Editing an antibody Fv against bacterial ribosomal protein bS6

The target, small ribosomal subunit protein bS6: MKRYETLFIVQSELSSDDITAIIDRYSKIISDMKGTVLKVERWGKRKLAYLIRKQSRGFYILMDYAGNREIVAEVERILKFDDKVLKYMSVKLADSITAEEIERELAGQKAEAEAPAEPPATIKPASAAAAAPAPEATTEG

The starting Fv, heavy chain (HC) and light chain (LC): VH: EVQLVESGGGLVKPGGSLKLSCAASGFTFGYFFMSWVRQSPEKRLEWVATINYDGSTTYYPDSVKGRFTISRDNAKNTLYLQMSSLRSDDTAIYYCTRHRGGRNDLLYWGQGTILTVSS VL: DIVVTQSPKFMSTSAGDRVSITCKARQDVLFLLNWYQQKPGQSPKLLIYRAMLLFTGVPDRFTGSGSGTDFTLTISSVQSEDVADYFCQQGFSYPLTFGAGTKLELK

The two are predicted to dock like this:
């Protein structure tokens, strides 16, 4: 299995329920084809680099998943014809990811989401920022 | 809190060897890729090595390939960098870094340990 | 190797000014571009990942934008604590590569 991310931009006027339905649809496509969704990130409404169908804003959604080229092709095929989708792009993050590595990735994401959100210590400014969970572990509006 | 503490830097002559260590705490070590990144006296940042969750896969740039070996001991929560055939242009601060899972975002950096390679 | 080029190399500005630092990748890196801040005498720390997402604890006066080959880090109102070197880094492919840095100073 290989590791992919697909970023797609949907119409900014969609309701929260519509966004969830879109996420569920594409997640199911991946799982039905024996892929594994590692994370879904809602980046929220953001300004587009250029107008798409006269819209200056879109709602950004990132899907991080393990799968194969056929899964990416099917996801992109459906995204291409989805009237709610303004733009999409996919990247291959790794040529190989094993089932054990998928488990470690999922466990790491869960651990980051459950970590206490400690404020940055004022004593050691050279350390990495606080060991708080990364913001991308949560959805954005 | 995530902590990364490097050690083992020092003064070494050209052609010499040195092993760096990085003690990790505040997270489950085996869930994350780890890297070494160095910073030259001119403040240029250069990625040096990456190791996956269990050490089964490693990556190096051509500048250090064959001379440097990254390794990890997940039971001891420790990352290592074995360096050999050292050159004067290996002189740098060496940082231990933790990735965001297996992605190439470098979320946490240690304070660094200084390697000086000089006659 | 994907070379990333920062500009400017040096920037002198006044507190409260809006400033922008650019990073240009020689090849398409999509959104896999990170920004780091290094204050004098400190280690680098992550500001922005995936071109536009703020890392935990980073003030919202920092914004990242761009995709593909052209990326910008913007500070909407420079504070005295923002005096630092700033580096971009592509995470798209190995070898991971950093820009040469931008030094921000206050007048």
């Amino acid at each position: 299995m290989k590791r992919y991310e697909t970023l797609f931009i949907v119409q900014s006027e969609l309701s929260s329920d519509d966004i969830t339905a879109i996420i569920d649809r594409y997640s199911k496509i991946i799982s039905d084809m024996k892929g594994t969704v590692l994370k879904v990130e809602r980046w929220g409404k953001r300004k587009l680099a250029y107008l798409i169908r006269k819209q200056s804003r879109g709602f950004y959604i990132l899907m991080d998943y393990a799968g194969n080229r056929e899964i990416v092709a099917e996801v992109e095929r459906i995204l291409k014809f989805d009237d709610k989708v303004l733009k999409y792009m996919s990247v291959k993050l790794a040529d190989s990811i094993t089932a054990e590595e998928i488990e470690r990735e999922l466990a790491g994401q869960k651990a980051e989401a459950e970590a206490p959100a400690e404020p940055p210590a004022t004593i050691k400014p050279a350390s990495a920022a606080a060991a708080a969970p990364a913001p991308e572990a949560t959805t954005e509006g | 809190e995530v902590q990364l503490v490097e050690s083992g830097g020092g003064l070494v002559k050209p052609g010499g060897s040195l092993k760096l260590s990085c003690a990790a705490s505040g997270f489950t070590f085996g869930y994350f890729f780890m890297s070494w990144v160095r910073q030259s006296p001119e403040k240029r940042l250069e990625w040096v090595a990456t190791i996956n969750y269990d050490g089964s896969t490693t990556y190096y740039p051509d500048s250090v390939k064959g001379r440097f070996t990254i390794s990890r001991d997940n039971a001891k929560n420790t990352l290592y960098l074995q360096m050999s055939s050292l050159r004067s242009d290996d002189t740098a601060i060496y940082y231990c870094t933790r990735h965001r899972g297996g992605r190439n975002d470098l979320l946490y950096w240690g304070q660094g340990t200084i390697l000086t390679v000089s006659s | 190797d994907i070379v990333v080029t920062q500009s400017p190399k040096f920037m002198s500005t006044s507190a409260g000014d809006r400033v922008s630092i650019t990073c240009k990748a020689r090849q398409d890196v999509l959104f896999l571009l990170n920004w780091y801040q290094q204050k004098p005498g400190q280690s680098p720390k992550l500001l922005i990942y995936r071109a536009m997402l703020l890392f935990t604890g980073v003030p919202d006066r920092f914004t990242g934008s761009g995709s593909g080959t052209d990326f910008t880090l913007t500070i909407s109102s420079v504070q005295s604590e923002d005096v630092a070197d700033y580096f971009c880094q592509q995470g798209f492919s190995y070898p991971l590569t950093f820009g040469a840095g931008t030094k921000l100073e206050l007048k």

The site combines a helical stretch, E101 to E112, with a set of strands. These carry hydrophobic residues (L7, W43, L62, M89, V91, L93) alongside acidic (E5, E41, D64) and basic ones (R3, K39, R46). Binder residues are marked HC or LC, and unmarked residues are the target's. Numbering runs sequentially along each chain, without an antibody scheme.

All structures and binding effects here are computed predictions, not measurements. Each trial is compared with the reference, the best design up to that point.

Trial 1 makes LC F92->Y in CDR-L3, which is predicted to be beneficial for binding. Both rings rest against V91, so the edit keeps a hydrophobic contact while adding a hydroxyl. The binder moves somewhat, and HC Y31 loses touch with A111. These contacts do not explain the gain. LC Y92 joins the reference.

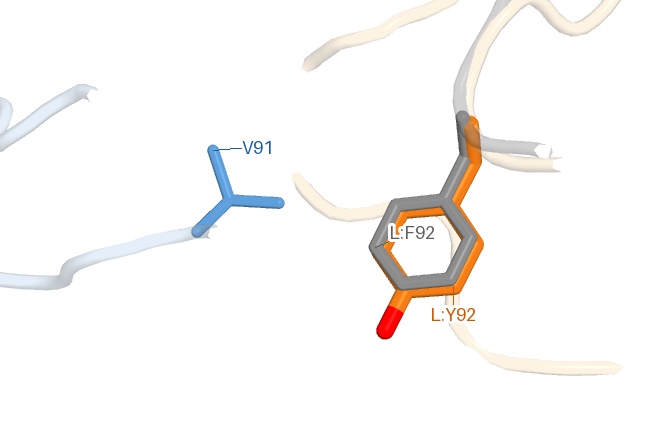
LC F92->Y beside target V91, with the old side chain gray, the new one orange and target residues blue. In every panel, a dashed line is a polar contact in that particular model; the description keeps to bonds found in a majority of the models.

In trial 2 the change is HC Y53->R in CDR-H2, and the predicted verdict is strongly destabilizing for binding. The tyrosine lies against E101, R104 and E105 and hydrogen-bonds to E105. With arginine, the binder cannot be placed reliably. A positive charge might seem to suit the glutamates, but it probably cannot replace the ring's fit against the helix.

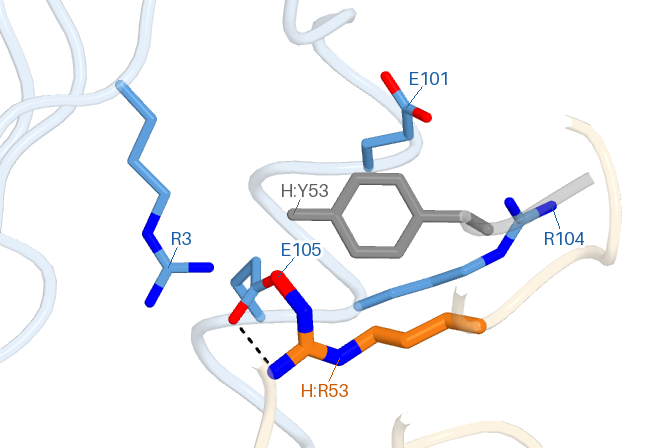
HC Y53->R with target R3, E101, R104 and E105.

Engineered into the reference in trial 3, HC Y31->L and HC G101->P are predicted to loosen binding greatly. In CDR-H1, leucine keeps the tyrosine's contacts with A107 and G108 but loses R104. In CDR-H3, proline meets G108, Q109 and E112, where glycine only grazes E105. As the binder resettles, LC R50 pairs with E41, but HC F32 leaves E112, and hydrogen bonds from HC N52 to E101 and HC Y53 to E105 disappear. Neither edit can be blamed individually.

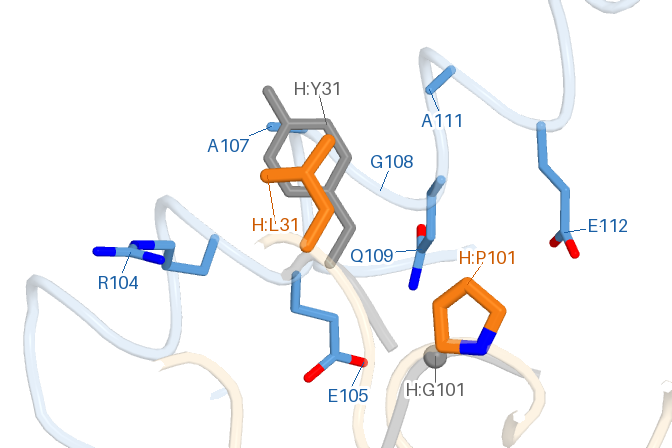
HC Y31->L and HC G101->P with target R104, E105, A107, G108, Q109 and E112.

Applied in trial 4, HC R100->T in CDR-H3 is predicted to be highly detrimental to binding. The arginine forms a salt bridge with E41, whereas threonine makes no lasting contact, and the binder adopts a different orientation. The missing bridge is one candidate cause; another is that a beta-branched residue alters the loop's shape.

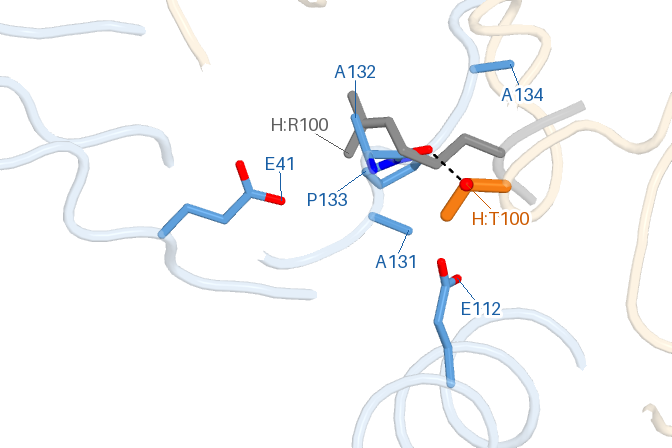
HC R100->T with target E41, E112 and A131 to A134.

For trial 5 the edit is HC R100->N, and the model finds it stabilizing for binding. Asparagine also gives up the E41 bridge and only brushes E105. This time HC R103 picks up E41 and contacts L93, though it also approaches the like-charged K39. Losing the bridge from HC position 100 therefore cannot by itself explain threonine's result; what seems to matter is whether the loop can compensate. HC N100 is carried forward.

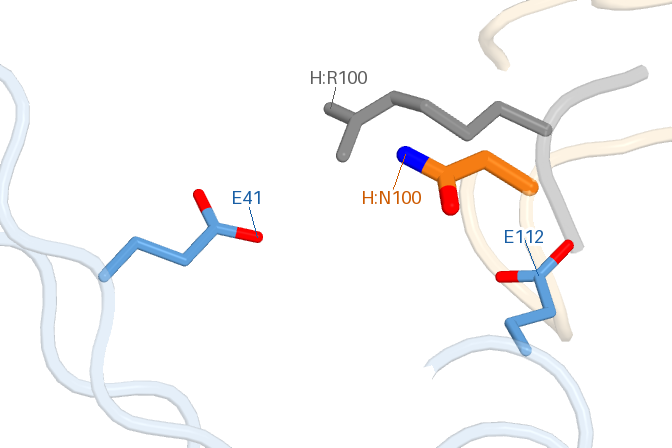
HC R100->N with target E41 and E112.

Introduced in trial 6, LC F31->R in CDR-L1 is expected to weaken binding sharply. The phenylalanine nestles among L7, W43, L62, M89 and V91, and the arginine variant yields no dependable model of the complex. The likely reason is that burying a charge among these nonpolar side chains costs hydration as well as the ring's packing.

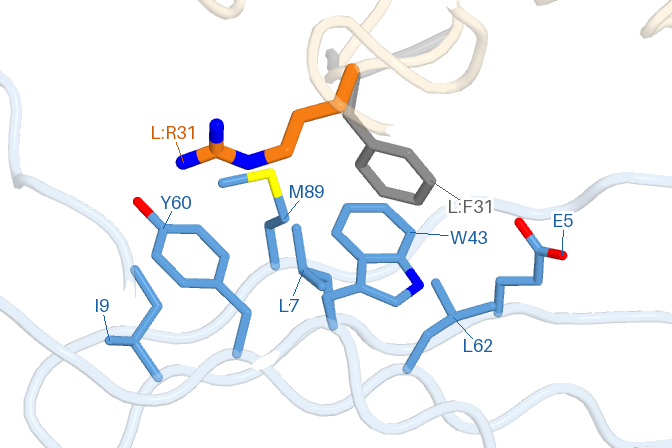
LC F31->R, overlaid on the reference pose, with target L7, W43, L62 and M89.

Trial 7 combines HC Y31->S and HC G101->Y, predicted to be very harmful to binding. In the reference, HC Y31 covers R104, A107, G108 and A111, while HC G101 lightly touches E105. The variant's position on the target is uncertain. Serine may leave the helix uncovered, or the new tyrosine may crowd it; the trial cannot separate the two.

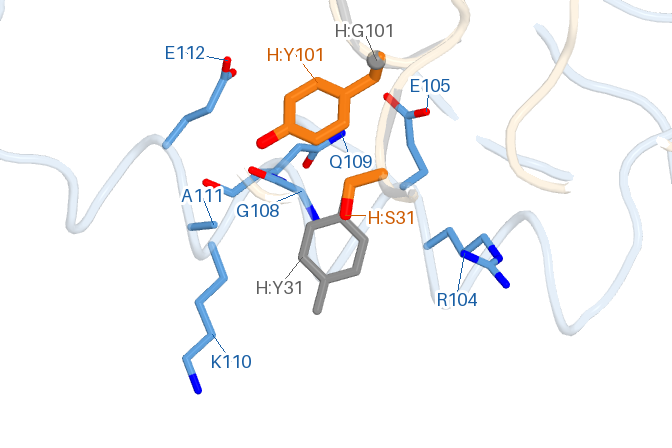
HC Y31->S and HC G101->Y, overlaid on the reference pose, with target R104, E105, G108, A111 and E112.

Trial 8 brings HC N52->S and LC L30->Y, and the computed verdict is stabilizing for binding. In CDR-H2, serine drops the asparagine's hydrogen bond to E101. In CDR-L1, tyrosine meets M89 and V91, as leucine does. With a shift in the binder's position, LC L32 reaches L93 and HC Y31 leaves R104. The broader ring may cover the strand better, but neither edit is tested alone. Both enter the reference.

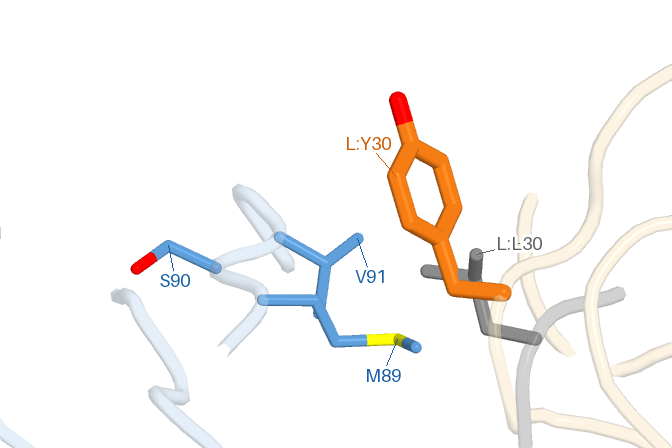
LC L30->Y with target M89, S90 and V91.

Built into the reference in trial 9, HC Y53->S and LC L53->I are predicted to loosen binding substantially. Serine loses the tyrosine's packing and its hydrogen bond to E105, leaving only a faint touch on R104. In CDR-L2, isoleucine stays against W43, like leucine. The lost ring is the likelier cause, although the pairing leaves that unproven.

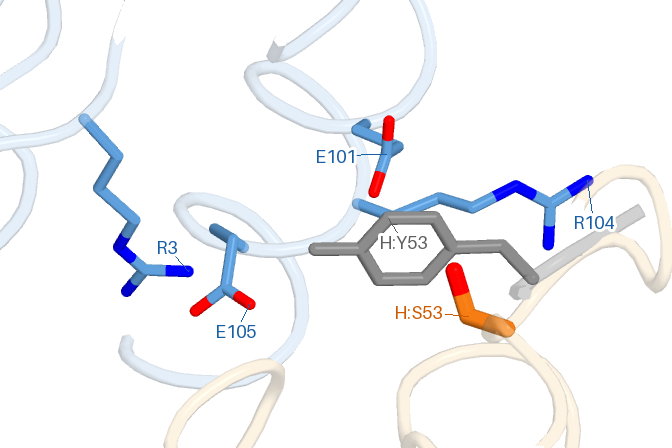
HC Y53->S with target R3, E101, R104 and E105.

Applied in trial 10, HC R103->H and LC T56->F are predicted to be severely detrimental to binding. The CDR-H3 arginine forms salt bridges with E5, E41 and D64. Histidine, shorter and mostly neutral, instead hydrogen-bonds to R3 and D64 and rests against R3 and E5. The phenylalanine contacts E118 and P119, where threonine only skims A121, and LC R50 gains a bridge to E41. These additions plausibly fail to repay the arginine's lost charge pairing.

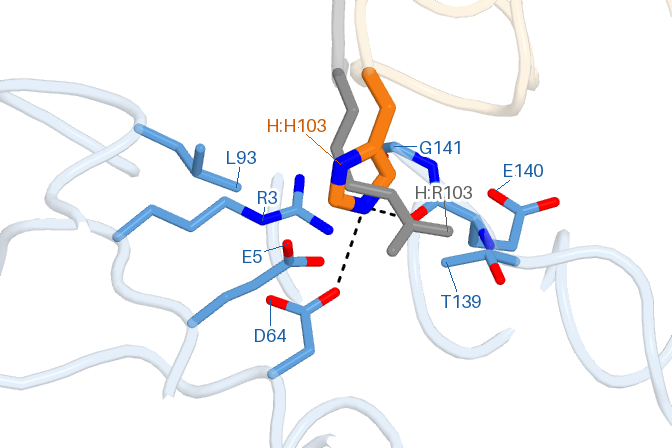
HC R103->H with target R3, E5, D64 and L93.

Trial 11 repeats HC Y53->R on the updated reference, and the predicted effect on binding is strongly destabilizing. The binder now docks in a different orientation. Arginine forms a salt bridge with E105 and lies against R104, but loses E101 and sits near the positive R3. Even with an acidic partner, it appears a poor substitute for the ring.

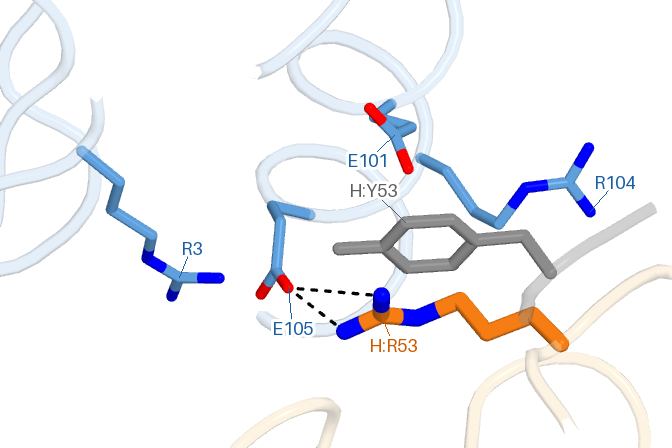
HC Y53->R with target R3, E101, R104 and E105.

Engineered together in trial 12, HC Y53->E and LC L53->Y are expected to weaken binding greatly. No trustworthy arrangement emerges to replace the original tyrosine's hold on the helix or the leucine's contact with W43. Glutamate could be repelled by E101 and E105, and the new ring could crowd W43, but removing HC Y53 is what this trial shares with the other losses at that position.

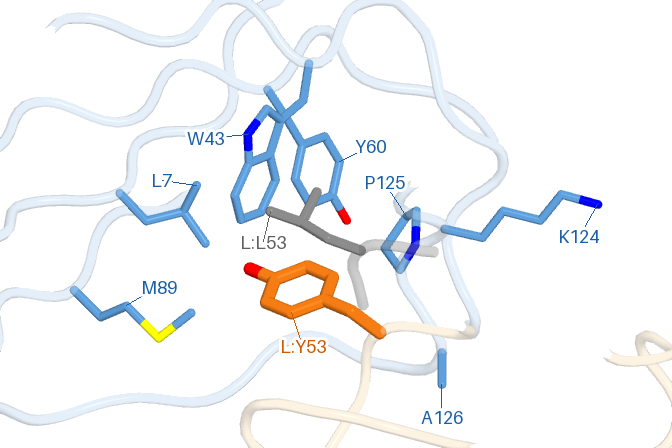
LC L53->Y with target L7, W43, Y60 and M89.

Trial 13 applies LC Y30->S and LC T56->E, predicted to be very unfavorable for binding. Serine keeps V91 but loses M89, and glutamate finds no stable partner in place of threonine's slight contact with A121. HC R103 also trades packing against R3 for packing against D64. Reduced hydrophobic coverage is a plausible cause, though the added charge may contribute.

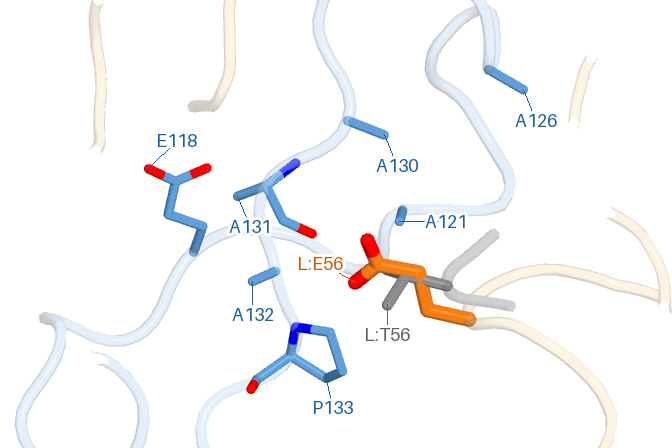
LC T56->E with target E118, A121, A126 and A130 to P133.

In trial 14 the change is HC G101->D, and the modeled verdict is strongly destabilizing for binding. Aspartate puts a negative charge beside E105, which glycine merely grazes. LC R50 gains a bridge to E41, but HC G30 loses its backbone hydrogen bond to R104, HC Y31 leaves A107, and HC Y53 no longer lies against E105. Repulsion probably contributes. Since the proline and tyrosine variants also fare badly, albeit with other edits, limited room or a need for glycine's flexibility may matter too.

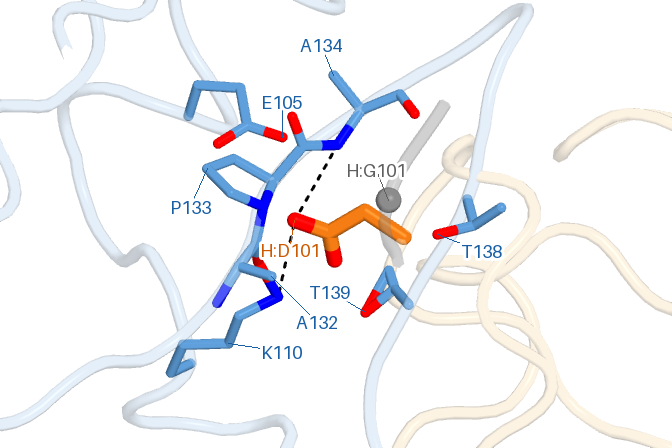
HC G101->D with target E105, K110 and A132 to A134.

Introduced in trial 15, LC R50->A in CDR-L2 is predicted to loosen binding considerably. Alanine still touches W43 but cannot form the arginine's salt bridge with E5. HC Y31 regains R104, while HC R103 moves away from R3 and K39. Easing those like-charge approaches apparently does not offset the lost bridge.

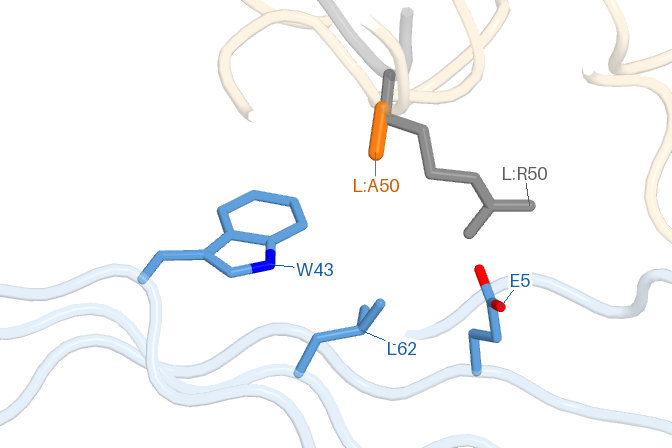
LC R50->A with target E5, W43 and L62.

The best design overall comes from trial 8 and carries HC N52->S, HC R100->N, LC L30->Y and LC F92->Y. Its interface is modeled with confidence, and it is predicted to bind far better than the starting Fv.

Its sequence: VH: EVQLVESGGGLVKPGGSLKLSCAASGFTFGYFFMSWVRQSPEKRLEWVATISYDGSTTYYPDSVKGRFTISRDNAKNTLYLQMSSLRSDDTAIYYCTRHNGGRNDLLYWGQGTILTVSS VL: DIVVTQSPKFMSTSAGDRVSITCKARQDVYFLLNWYQQKPGQSPKLLIYRAMLLFTGVPDRFTGSGSGTDFTLTISSVQSEDVADYFCQQGYSYPLTFGAGTKLELK

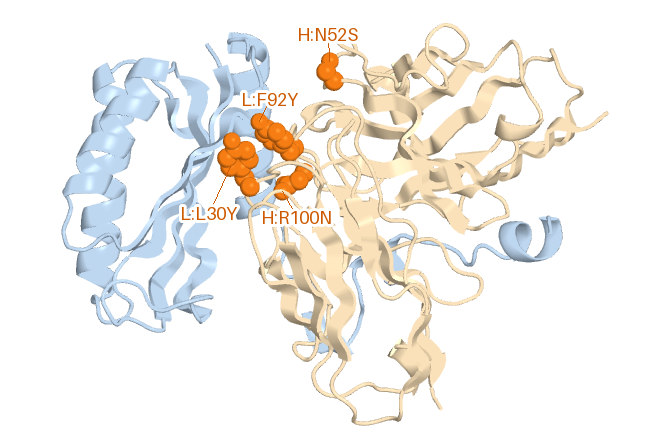
The final complex, with the target pale blue, the binder pale orange and side chains that differ from the start as orange spheres.

Against this target, the predictions favor aromatic rings over the hydrophobic strands: phenylalanine at LC 31 among L7, W43, L62, M89 and V91, with tyrosines at LC 30 and LC 92 against V91. They favor arginines at the acidic cluster, LC R50 for E5 and, with less direct evidence, HC R103 for E5, E41 and D64. Along the helix they favor tyrosine at HC 53 and probably HC 31, with glycine at HC 101 and asparagine at HC 100.

They disfavor a charge at LC 31, an acid beside E105, threonine at HC 100 and every tested replacement of HC Y53. An individual salt bridge or hydrogen bond can be given up, but the edit should be judged by how the whole modeled interface responds.